Target, ABM domain-containing protein from Larkinella (the sequence may be only one domain of it): MYARTLEGGLRAEAHSDATTYFRLSIGPALRQQPGFLHGQLLANSVTNQCLLLTVWETQADRQAADASRSLQTLLGHLQHYCSQPLVSTDYQLNAQVS
Starting binder, a 92-residue minibinder: PSEEEIYERRARRVLRQAKWLVNMLKYFAKTFPKDFHIAVLAAEDFGVSEEDIKKLYEIHERLKKGEDPEKFFKEIEEIIKRFKERKLRELQ

Modelled complex:
């Protein structure tokens, strides 16, 4: 399994709107991607730090998502809610407990 | 799983997709009318027909001119209803 994170900071007043945007736009686009497993939008209510975590079956599936115009445009629009730019990082998911 | 269980699972997915598309298109029309085309790109990826995609781009042009987004909600619902009905027929 592979993961990509987008890390940044939300504007202090934007947490609810960013959550609504994720649920109504980014979430559906992610669920259409081959090999997408799950995703989470995390935010710290004190520091306004945010983390969008996406988890994928394979590295190829994660990389192929970069070719989705709609997904990439929707992810770029998440910046509208941010005070700090989102920075992406790829990970191999080595262990998971559930 | 039985043929009926497989059909039911696939049908529930289609219903969920239709609900997501309606909500997303309405959300962009109200919140980001000048960027409504972003939601149209997603509708295209979901498999909305080329004919109905053209109608959504026409809505986008009118939203850019400042028309009230709620004016288009019934048309958006009808477009996605056609998508839903077509997808359900394809499962049979």
């Amino acid at each position: 399994m592979y993961a990509r994170t987008l890390e940044g900071g939300l504007r202090a007043e934007a947490h609810s709107d960013a959550t609504t945007y994720f649920r109504l736009s980014i979430g559906p686009a992610l669920r259409q991607q081959p090999g997408f497993l799950h995703g989470q939008l995390l935010a710290n209510s004190v520091t306004n730090q945010c983390l969008l975590l996406t988890v994928w079956e394979t590295q190829a599936d994660r990389q192929a998502a970069d070719a989705s115009r709609s997904l990439q445009t929707l992810l770029g629009h998440l910046q509208h809610y941010c005070s700090q730019p989102l920075v992406s990082t790829d990970y191999q998911l080595n262990a998971q407990v559930s | 799983p039985s043929e009926e269980e497989i059909y039911e699972r696939r049908a529930r997915r289609v219903l969920r997709q239709a609900k997501w598309l309606v909500n997303m298109l309405k959300y962009f029309a109200k919140t980001f009318p000048k960027d409504f085309h972003i939601a149209v790109l997603a509708a295209e990826d979901f498999g909305v027909s080329e004919e109905d995609i053209k109608k959504l781009y026409e809505i986008h042009e009118r939203l850019k001119k400042g028309e009230d987004p709620e004016k288009f909600f019934k048309e958006i619902e009808e477009i996605i209803k056609r998508f839903k009905e077509r997808k359900l027929r394809e499962l049979q």

The site on the target is built almost entirely from helices. One stretch supplies D17, T20, Y21, L24, S25, P28, R31 and Q32; another supplies S68, R69, S70, T73, L74, H77 and Y81. Together they offer a mixed surface: aromatic and aliphatic side chains in the middle, a positive charge at R31, and small polar groups around S70.

The binder meets this surface with two helices and the loop after the first. From helix 1, W20 lies against the target's P28 and R31, M24 against L24 and S25, Y27 against T20, Y21 and L24, and F28 against Y21, L74 and H77. F32, in the loop, reaches H77 and H80. From helix 2, I38 covers T73 and L74, L41 meets S70, D45 hydrogen-bonds to S70, and F46 rests on P28 and Q32. Structures and binding effects in this document are all computed, not measured, and whether any of these designs really binds is unknown. Each step below is compared with the baseline, the best design so far.

The first step is R16Q. The binder's R16, on helix 1, sits close to the target's R31, and both carry a positive charge. The substitution is predicted to strengthen binding, and Q16 enters the baseline. The new glutamine forms no lasting contact with the target, so the gain probably comes from removing a repulsion between like charges.

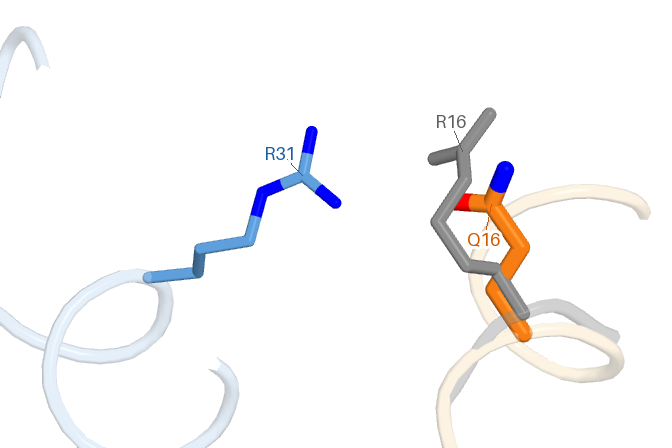
Close-up of R16Q, with the old side chain in gray, the new one in orange and the target's R31 in blue. These views use one predicted model apiece and draw its polar contacts as dashes; a bond that most other predictions lack is treated as absent in the text.

The next step is F28Y, in the middle of helix 1. F28 nestles against the target's Y21 and L74, and tyrosine keeps the ring while adding a hydroxyl. Predicted affinity decreases sharply, and F28 stays. The model no longer settles on a dependable placement for the binder, so there are no contacts to read. The added polar group may be poorly tolerated in this largely nonpolar spot.

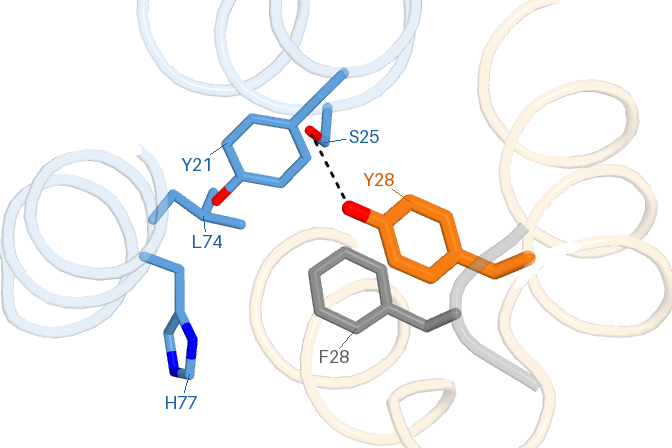
Close-up of F28Y beside the target's Y21, S25, L74 and H77.

Step three moves to helix 2 with D45Y. The binder's D45 hydrogen-bonds to the target's S70, and tyrosine replaces a small, charged side chain with a large aromatic one. The modelled interaction gets much weaker, and the baseline is unchanged. Again the predicted complex is too uncertain to interpret contact by contact; the likely problem is the loss of the acid, the extra bulk, or both.

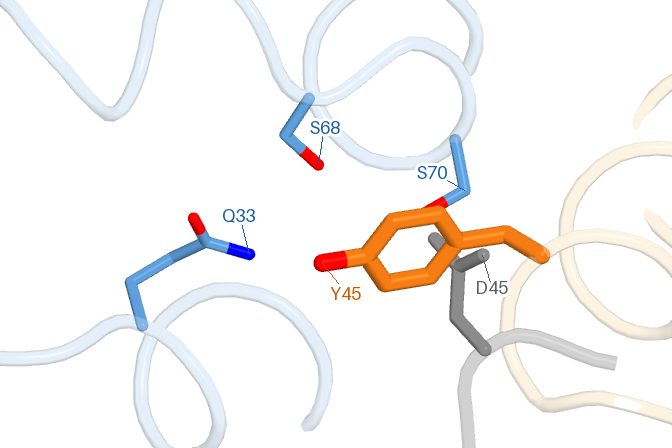
Close-up of D45Y near the target's Q33, S68 and S70.

Step four returns to position 28 with F28W, a substitution to the largest aromatic residue. The starting point is the same F28, touching the target's Y21 and L74. Computed binding goes up by a large margin, and W28 enters the baseline. The tryptophan covers Y21, L74 and H77 and also hydrogen-bonds to S25. Some neighbors loosen in exchange: M24 leaves L24, Y27 loses a hydrogen bond to Y81, and F32 leaves H80. A plausible reading is that the broader ring system, with a polar group of its own, more than repays those losses.

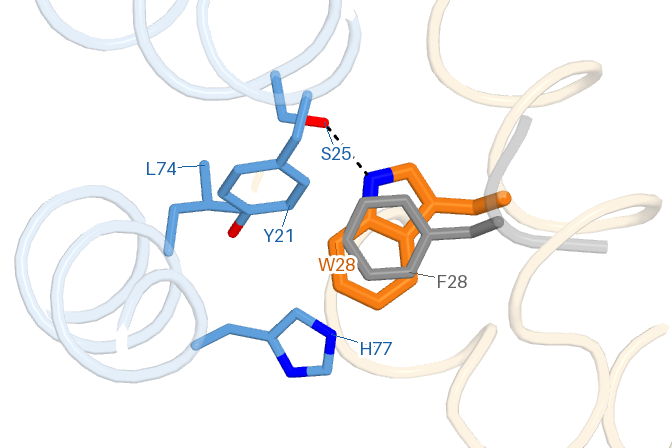
Close-up of F28W with the target's Y21, S25, L74 and H77.

Step five is F46L, on helix 2. The binder's F46 lies over the target's P28 and Q32, and leucine keeps the greasy character in a smaller, non-aromatic form. The substitution is predicted to weaken binding, so F46 remains. L46 still touches Q32 but gives up P28. W20 picks up a contact with Q32, while R13 loses its hydrogen bond to the same residue. The shorter side chain probably leaves P28 less well covered.

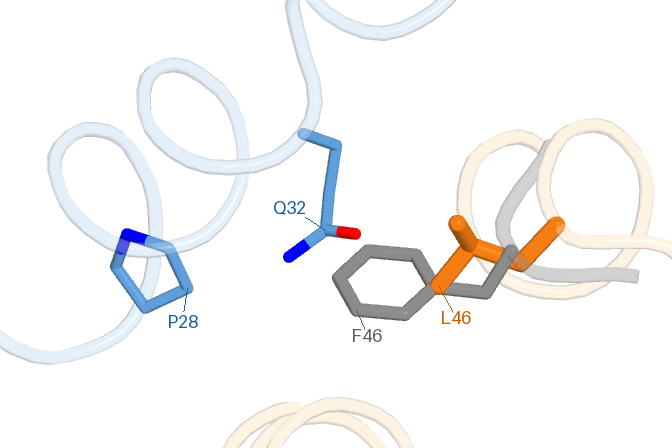
Close-up of F46L over the target's P28 and Q32.

Step six is Q16Y. In the baseline, the binder's Q16 makes only slight contact with the target's R31, and tyrosine offers a larger, aromatic side chain at the same place. Predicted affinity decreases, and Q16 is kept. Y16 finds no lasting partner on the target, and R13 loses its hydrogen bond to Q32. Extra size seems to bring nothing here, perhaps at some cost to its neighbor.

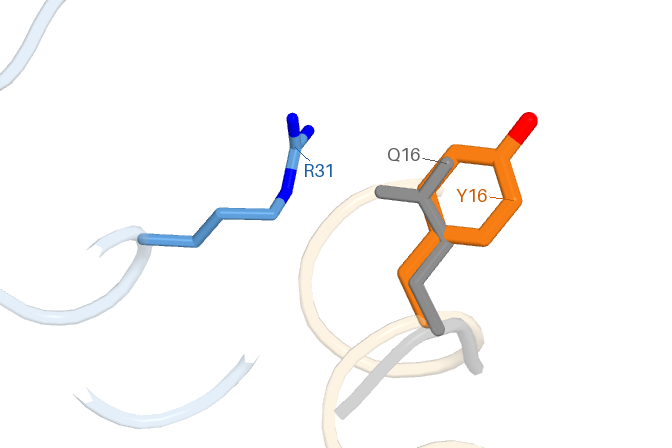
Close-up of Q16Y near the target's R31.

Step seven is Y27I. The binder's Y27 sits at the center of helix 1's contact face, against the target's T20, Y21 and L24. Isoleucine is nonpolar but smaller, and has no ring. Computed binding falls steeply, and Y27 stays. With no trustworthy arrangement of the two proteins, the new contacts cannot be described, though losing a broad aromatic surface at such a central point is a likely cause.

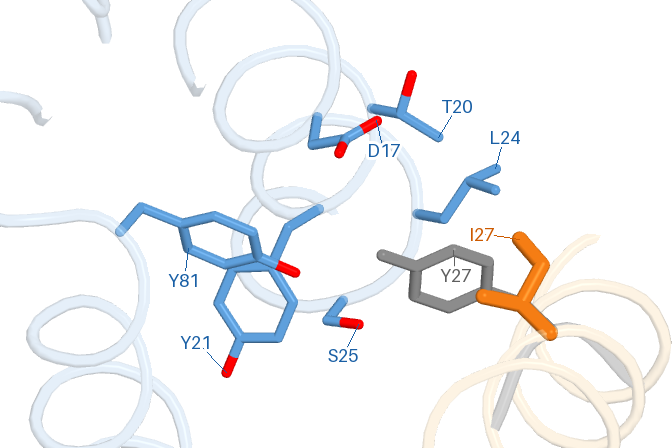
Close-up of Y27I, the variant laid onto the earlier design's pose, with the target's D17, T20, Y21, L24, S25 and Y81.

Step eight is L41Y, on helix 2. The binder's L41 has light contact with the target's R69, S70 and T73. The substitution leaves predicted affinity about where it was, and the baseline keeps L41. Y41 rests more firmly on R69 and S70 but no longer reaches T73. These changes may roughly cancel, which would make this position tolerant of either side chain.

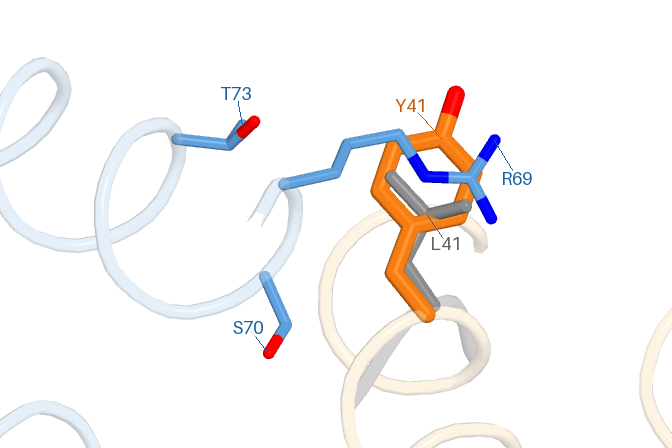
Close-up of L41Y with the target's R69, S70 and T73.

Step nine is F46P. The residue replaced is again the binder's F46, which covers the target's P28 and Q32. Proline is small and fits poorly within a helix. The modelled interaction becomes far weaker, and F46 stays. No reliable complex emerges, so contacts offer no guidance; a disturbed helix 2, together with the lost aromatic ring, is the probable explanation.

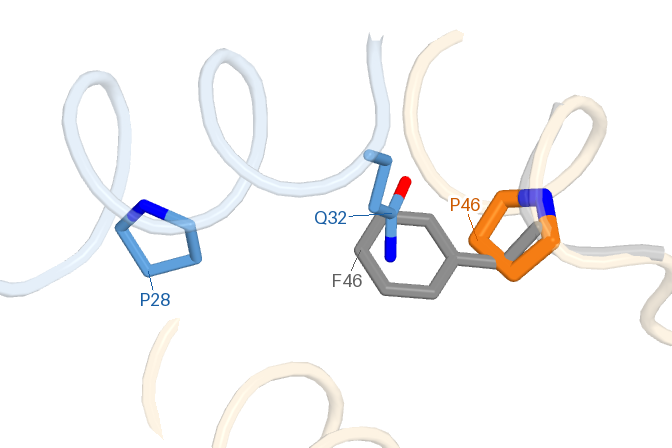
Close-up of F46P by the target's P28 and Q32.

Step ten is D45Q. The binder's D45 still hydrogen-bonds to the target's S70. Glutamine is also polar and able to hydrogen-bond, but it is longer and uncharged. The substitution is predicted to weaken binding severely, and D45 holds its place. The binder's position on the target becomes uncertain, as it does with tyrosine here. Both replacements remove the negative charge and add length, so either feature of aspartate could be what matters.

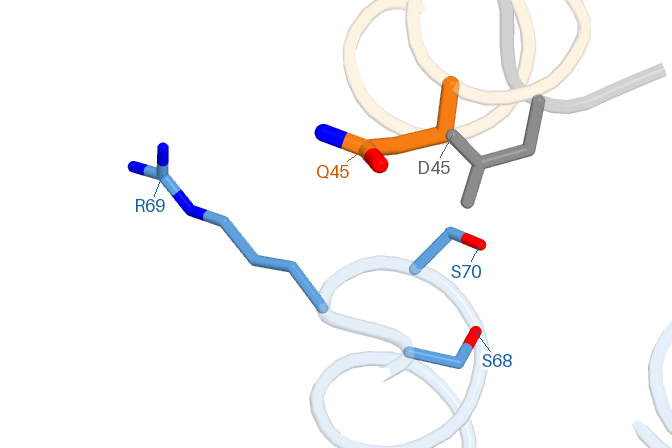
Close-up of D45Q near the target's S68, R69 and S70.

Step eleven is F32Q, in the loop after helix 1. The binder's F32 leans on the target's Y21 and H77, and glutamine exchanges its ring for a polar amide. Computed binding drops by a wide margin, and F32 is retained. Q32 hydrogen-bonds to H77 and Y81 and still touches H77, and Y27 gains a hydrogen bond to Y81. The contact with Y21 is gone, however, as is R13's hydrogen bond to the target's own Q32. New polar contacts apparently do not make up for the lost aromatic one.

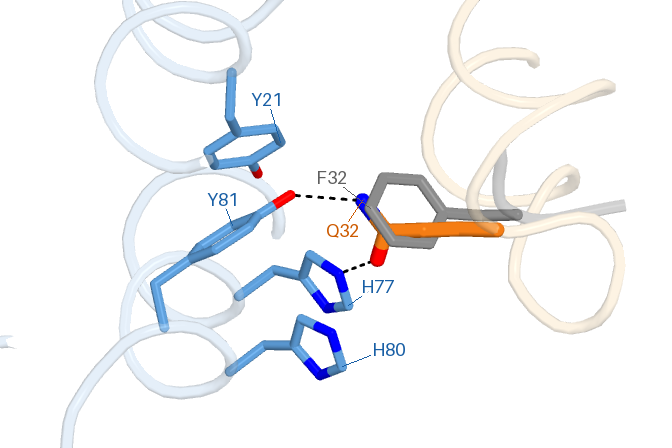
Close-up of F32Q among the target's Y21, H77, H80 and Y81.

Step twelve is W28H. The binder's W28 touches the target's Y21, L74 and H77 and hydrogen-bonds to S25. Histidine is aromatic and polar too, but much smaller. Predicted affinity goes down, and W28 remains. H28 keeps the hydrogen bond to S25 and rests against that residue, yet it abandons Y21, L74 and H77; R13 also lets go of Q32. The hydrogen bond alone does not seem to be enough without the broad ring surface.

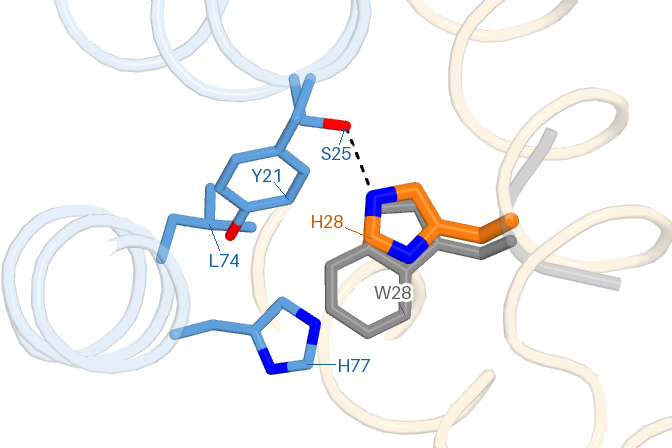
Close-up of W28H with the target's Y21, S25, L74 and H77.

Step thirteen is F46Y, which adds a hydroxyl to the ring lying over the target's P28 and Q32. The modelled interaction gets weaker, and the baseline keeps F46. On contacts alone this is surprising: Y46 still covers P28 and Q32 and hydrogen-bonds to the backbone of P28, M24 gains L24 and L74, and W28 touches S25. Against that, R13 and Q17 both lose hydrogen bonds to Q32. Those losses may contribute, but the contacts do not settle the matter.

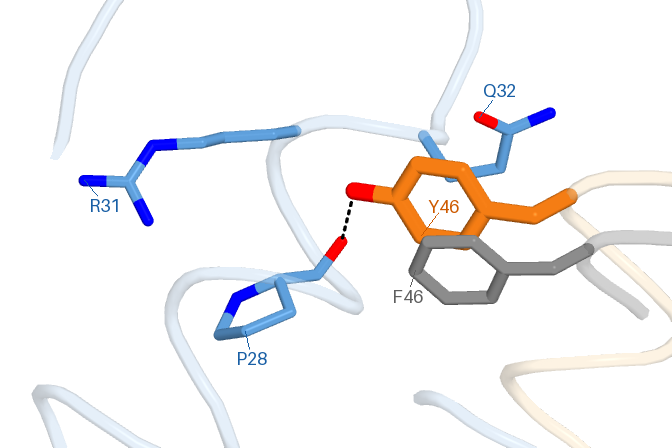
Close-up of F46Y near the target's P28, R31 and Q32.

Step fourteen is R13N, near the start of helix 1's contact face. The binder's R13 hydrogen-bonds to the backbone of the target's R31 and to Q32. Asparagine is polar but shorter and uncharged. Computed binding declines greatly, and R13 stays. N13 makes no lasting contact with the target, probably because it is too short to reach those partners.

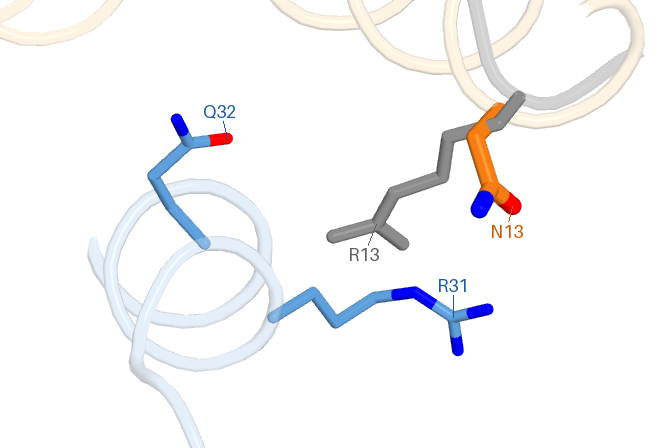
Close-up of R13N with the target's R31 and Q32.

Step fifteen is R13S, which tries a still smaller polar residue in place of the same arginine and its two hydrogen bonds. The substitution is predicted to weaken binding, though less severely than asparagine does, and R13 is kept. S13 does not engage the target either, and Q17 loses its hydrogen bond to Q32. Short reach again fits the loss, but the contacts do not explain why serine fares less badly than asparagine.

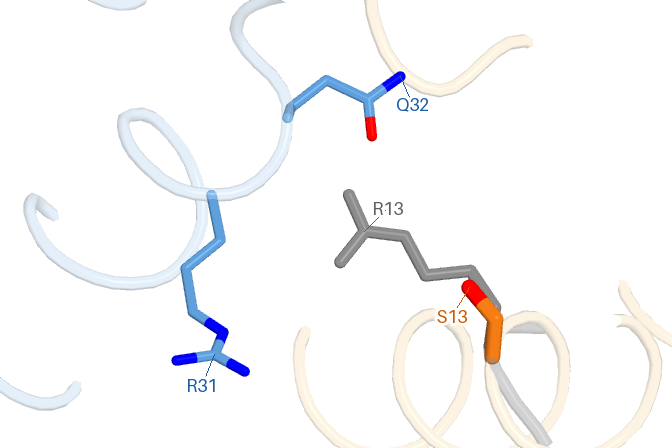
Close-up of R13S with the target's R31 and Q32.

Step sixteen is F32H. The binder's F32 touches the target's Y21 and H77, and histidine keeps an aromatic ring while making it smaller and polar. Predicted affinity decreases strongly, and F32 remains. H32 hydrogen-bonds to H77 and sits against H77 and H80, while Y27 gains a hydrogen bond to Y81. Contact with Y21 disappears, as does R13's hydrogen bond to Q32. As with glutamine, a nonpolar ring appears to suit this spot better than a polar group.

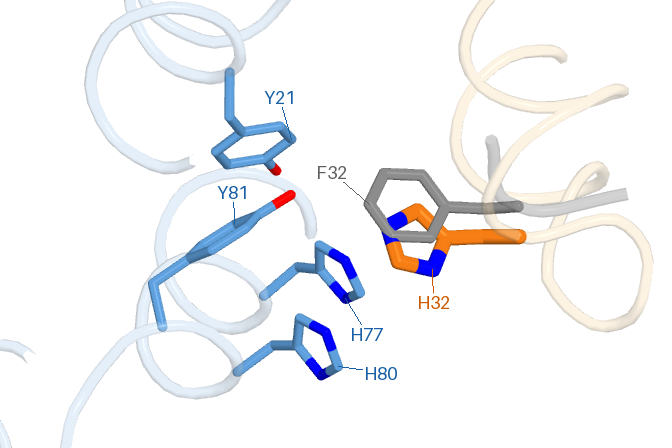
Close-up of F32H among the target's Y21, H77, H80 and Y81.

Step seventeen is W20D, on helix 1. The binder's W20 lies against the target's P28 and R31, and aspartate replaces that large ring with a small negative charge. The substitution is predicted to strengthen binding, and D20 enters the baseline. D20 still touches P28 and forms a salt bridge with R31, which Q16 now touches as well. R13 loses its hydrogen bonds to R31 and Q32, and F32 leaves H77. Pairing opposite charges at R31 likely outweighs what is given up.

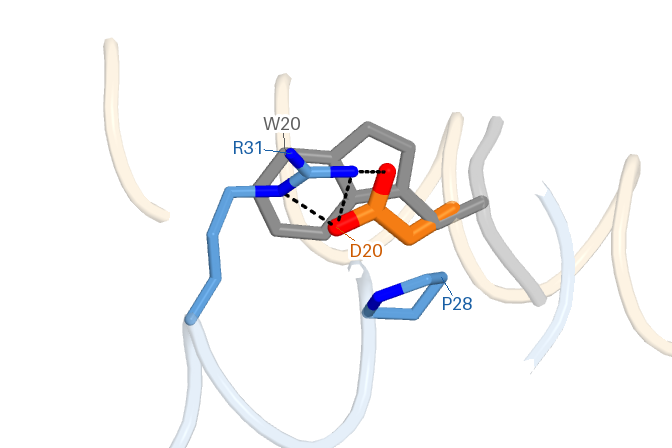
Close-up of W20D with the target's P28 and R31.

Step eighteen repeats F32H, now with D20 in place. In this baseline the binder's F32 touches only Y21 on the target. Computed binding goes down, and F32 stays. H32 hydrogen-bonds to Y81 but loses Y21, and Q17 no longer rests against Q32. The exchange of a nonpolar aromatic contact for a polar one again looks unfavorable.

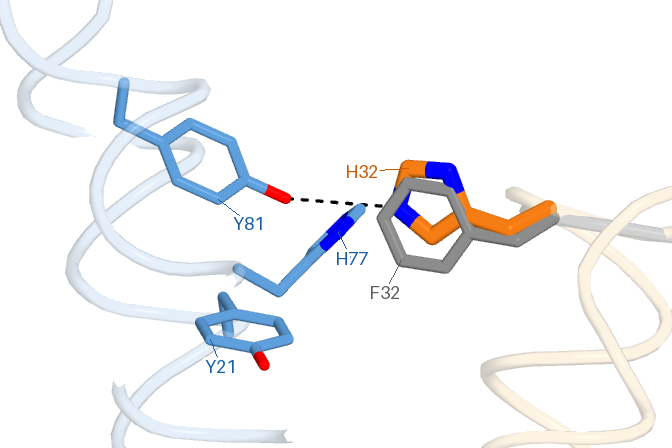
Close-up of F32H in the D20 baseline, with the target's Y21, H77 and Y81.

The best design overall is therefore the starting binder carrying R16Q/W20D/F28W, and its predicted binding is far stronger than the start's.

Final design: PSEEEIYERRARRVLQQAKDLVNMLKYWAKTFPKDFHIAVLAAEDFGVSEEDIKKLYEIHERLKKGEDPEKFFKEIEEIIKRFKERKLRELQ

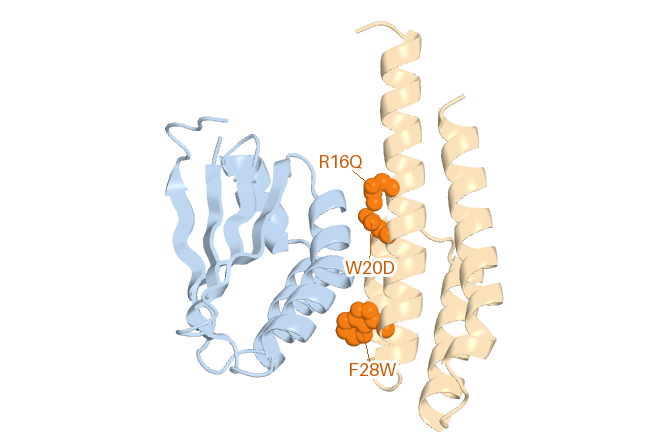
The whole final complex, with the target in pale blue, the binder in pale orange and the side chains that differ from the start as orange spheres.

What the predictions favor on this target is a broad aromatic center flanked by a few well-matched polar contacts. At position 28, tryptophan is preferred: it spans Y21, L74 and H77 and hydrogen-bonds to S25, whereas phenylalanine, tyrosine and histidine all fare worse. Tyrosine at 27 should stay aromatic as far as the single test, isoleucine, can show. Position 32 wants phenylalanine against Y21; glutamine and histidine lose that contact, and their new hydrogen bonds do not compensate. Position 46 also favors phenylalanine over P28 and Q32, with leucine, tyrosine and especially proline predicted to be worse.

Around R31, the binder should avoid adding positive charge close by. A neutral glutamine at 16 and an acid at 20 are favored, the latter through a salt bridge. At 45, aspartate facing S70 is the only residue tried that keeps a dependable complex, so a short acidic side chain is the safest choice. Position 41 accepts leucine or tyrosine about equally.

Position 13 calls for more caution. Arginine is favored over asparagine and serine when W20 is present, but its hydrogen bonds are gone once D20 is in place, and no replacement has been tried there since. M24 and I38 also line the final interface, against S25 and T73, but neither has been varied, so their preferences remain open.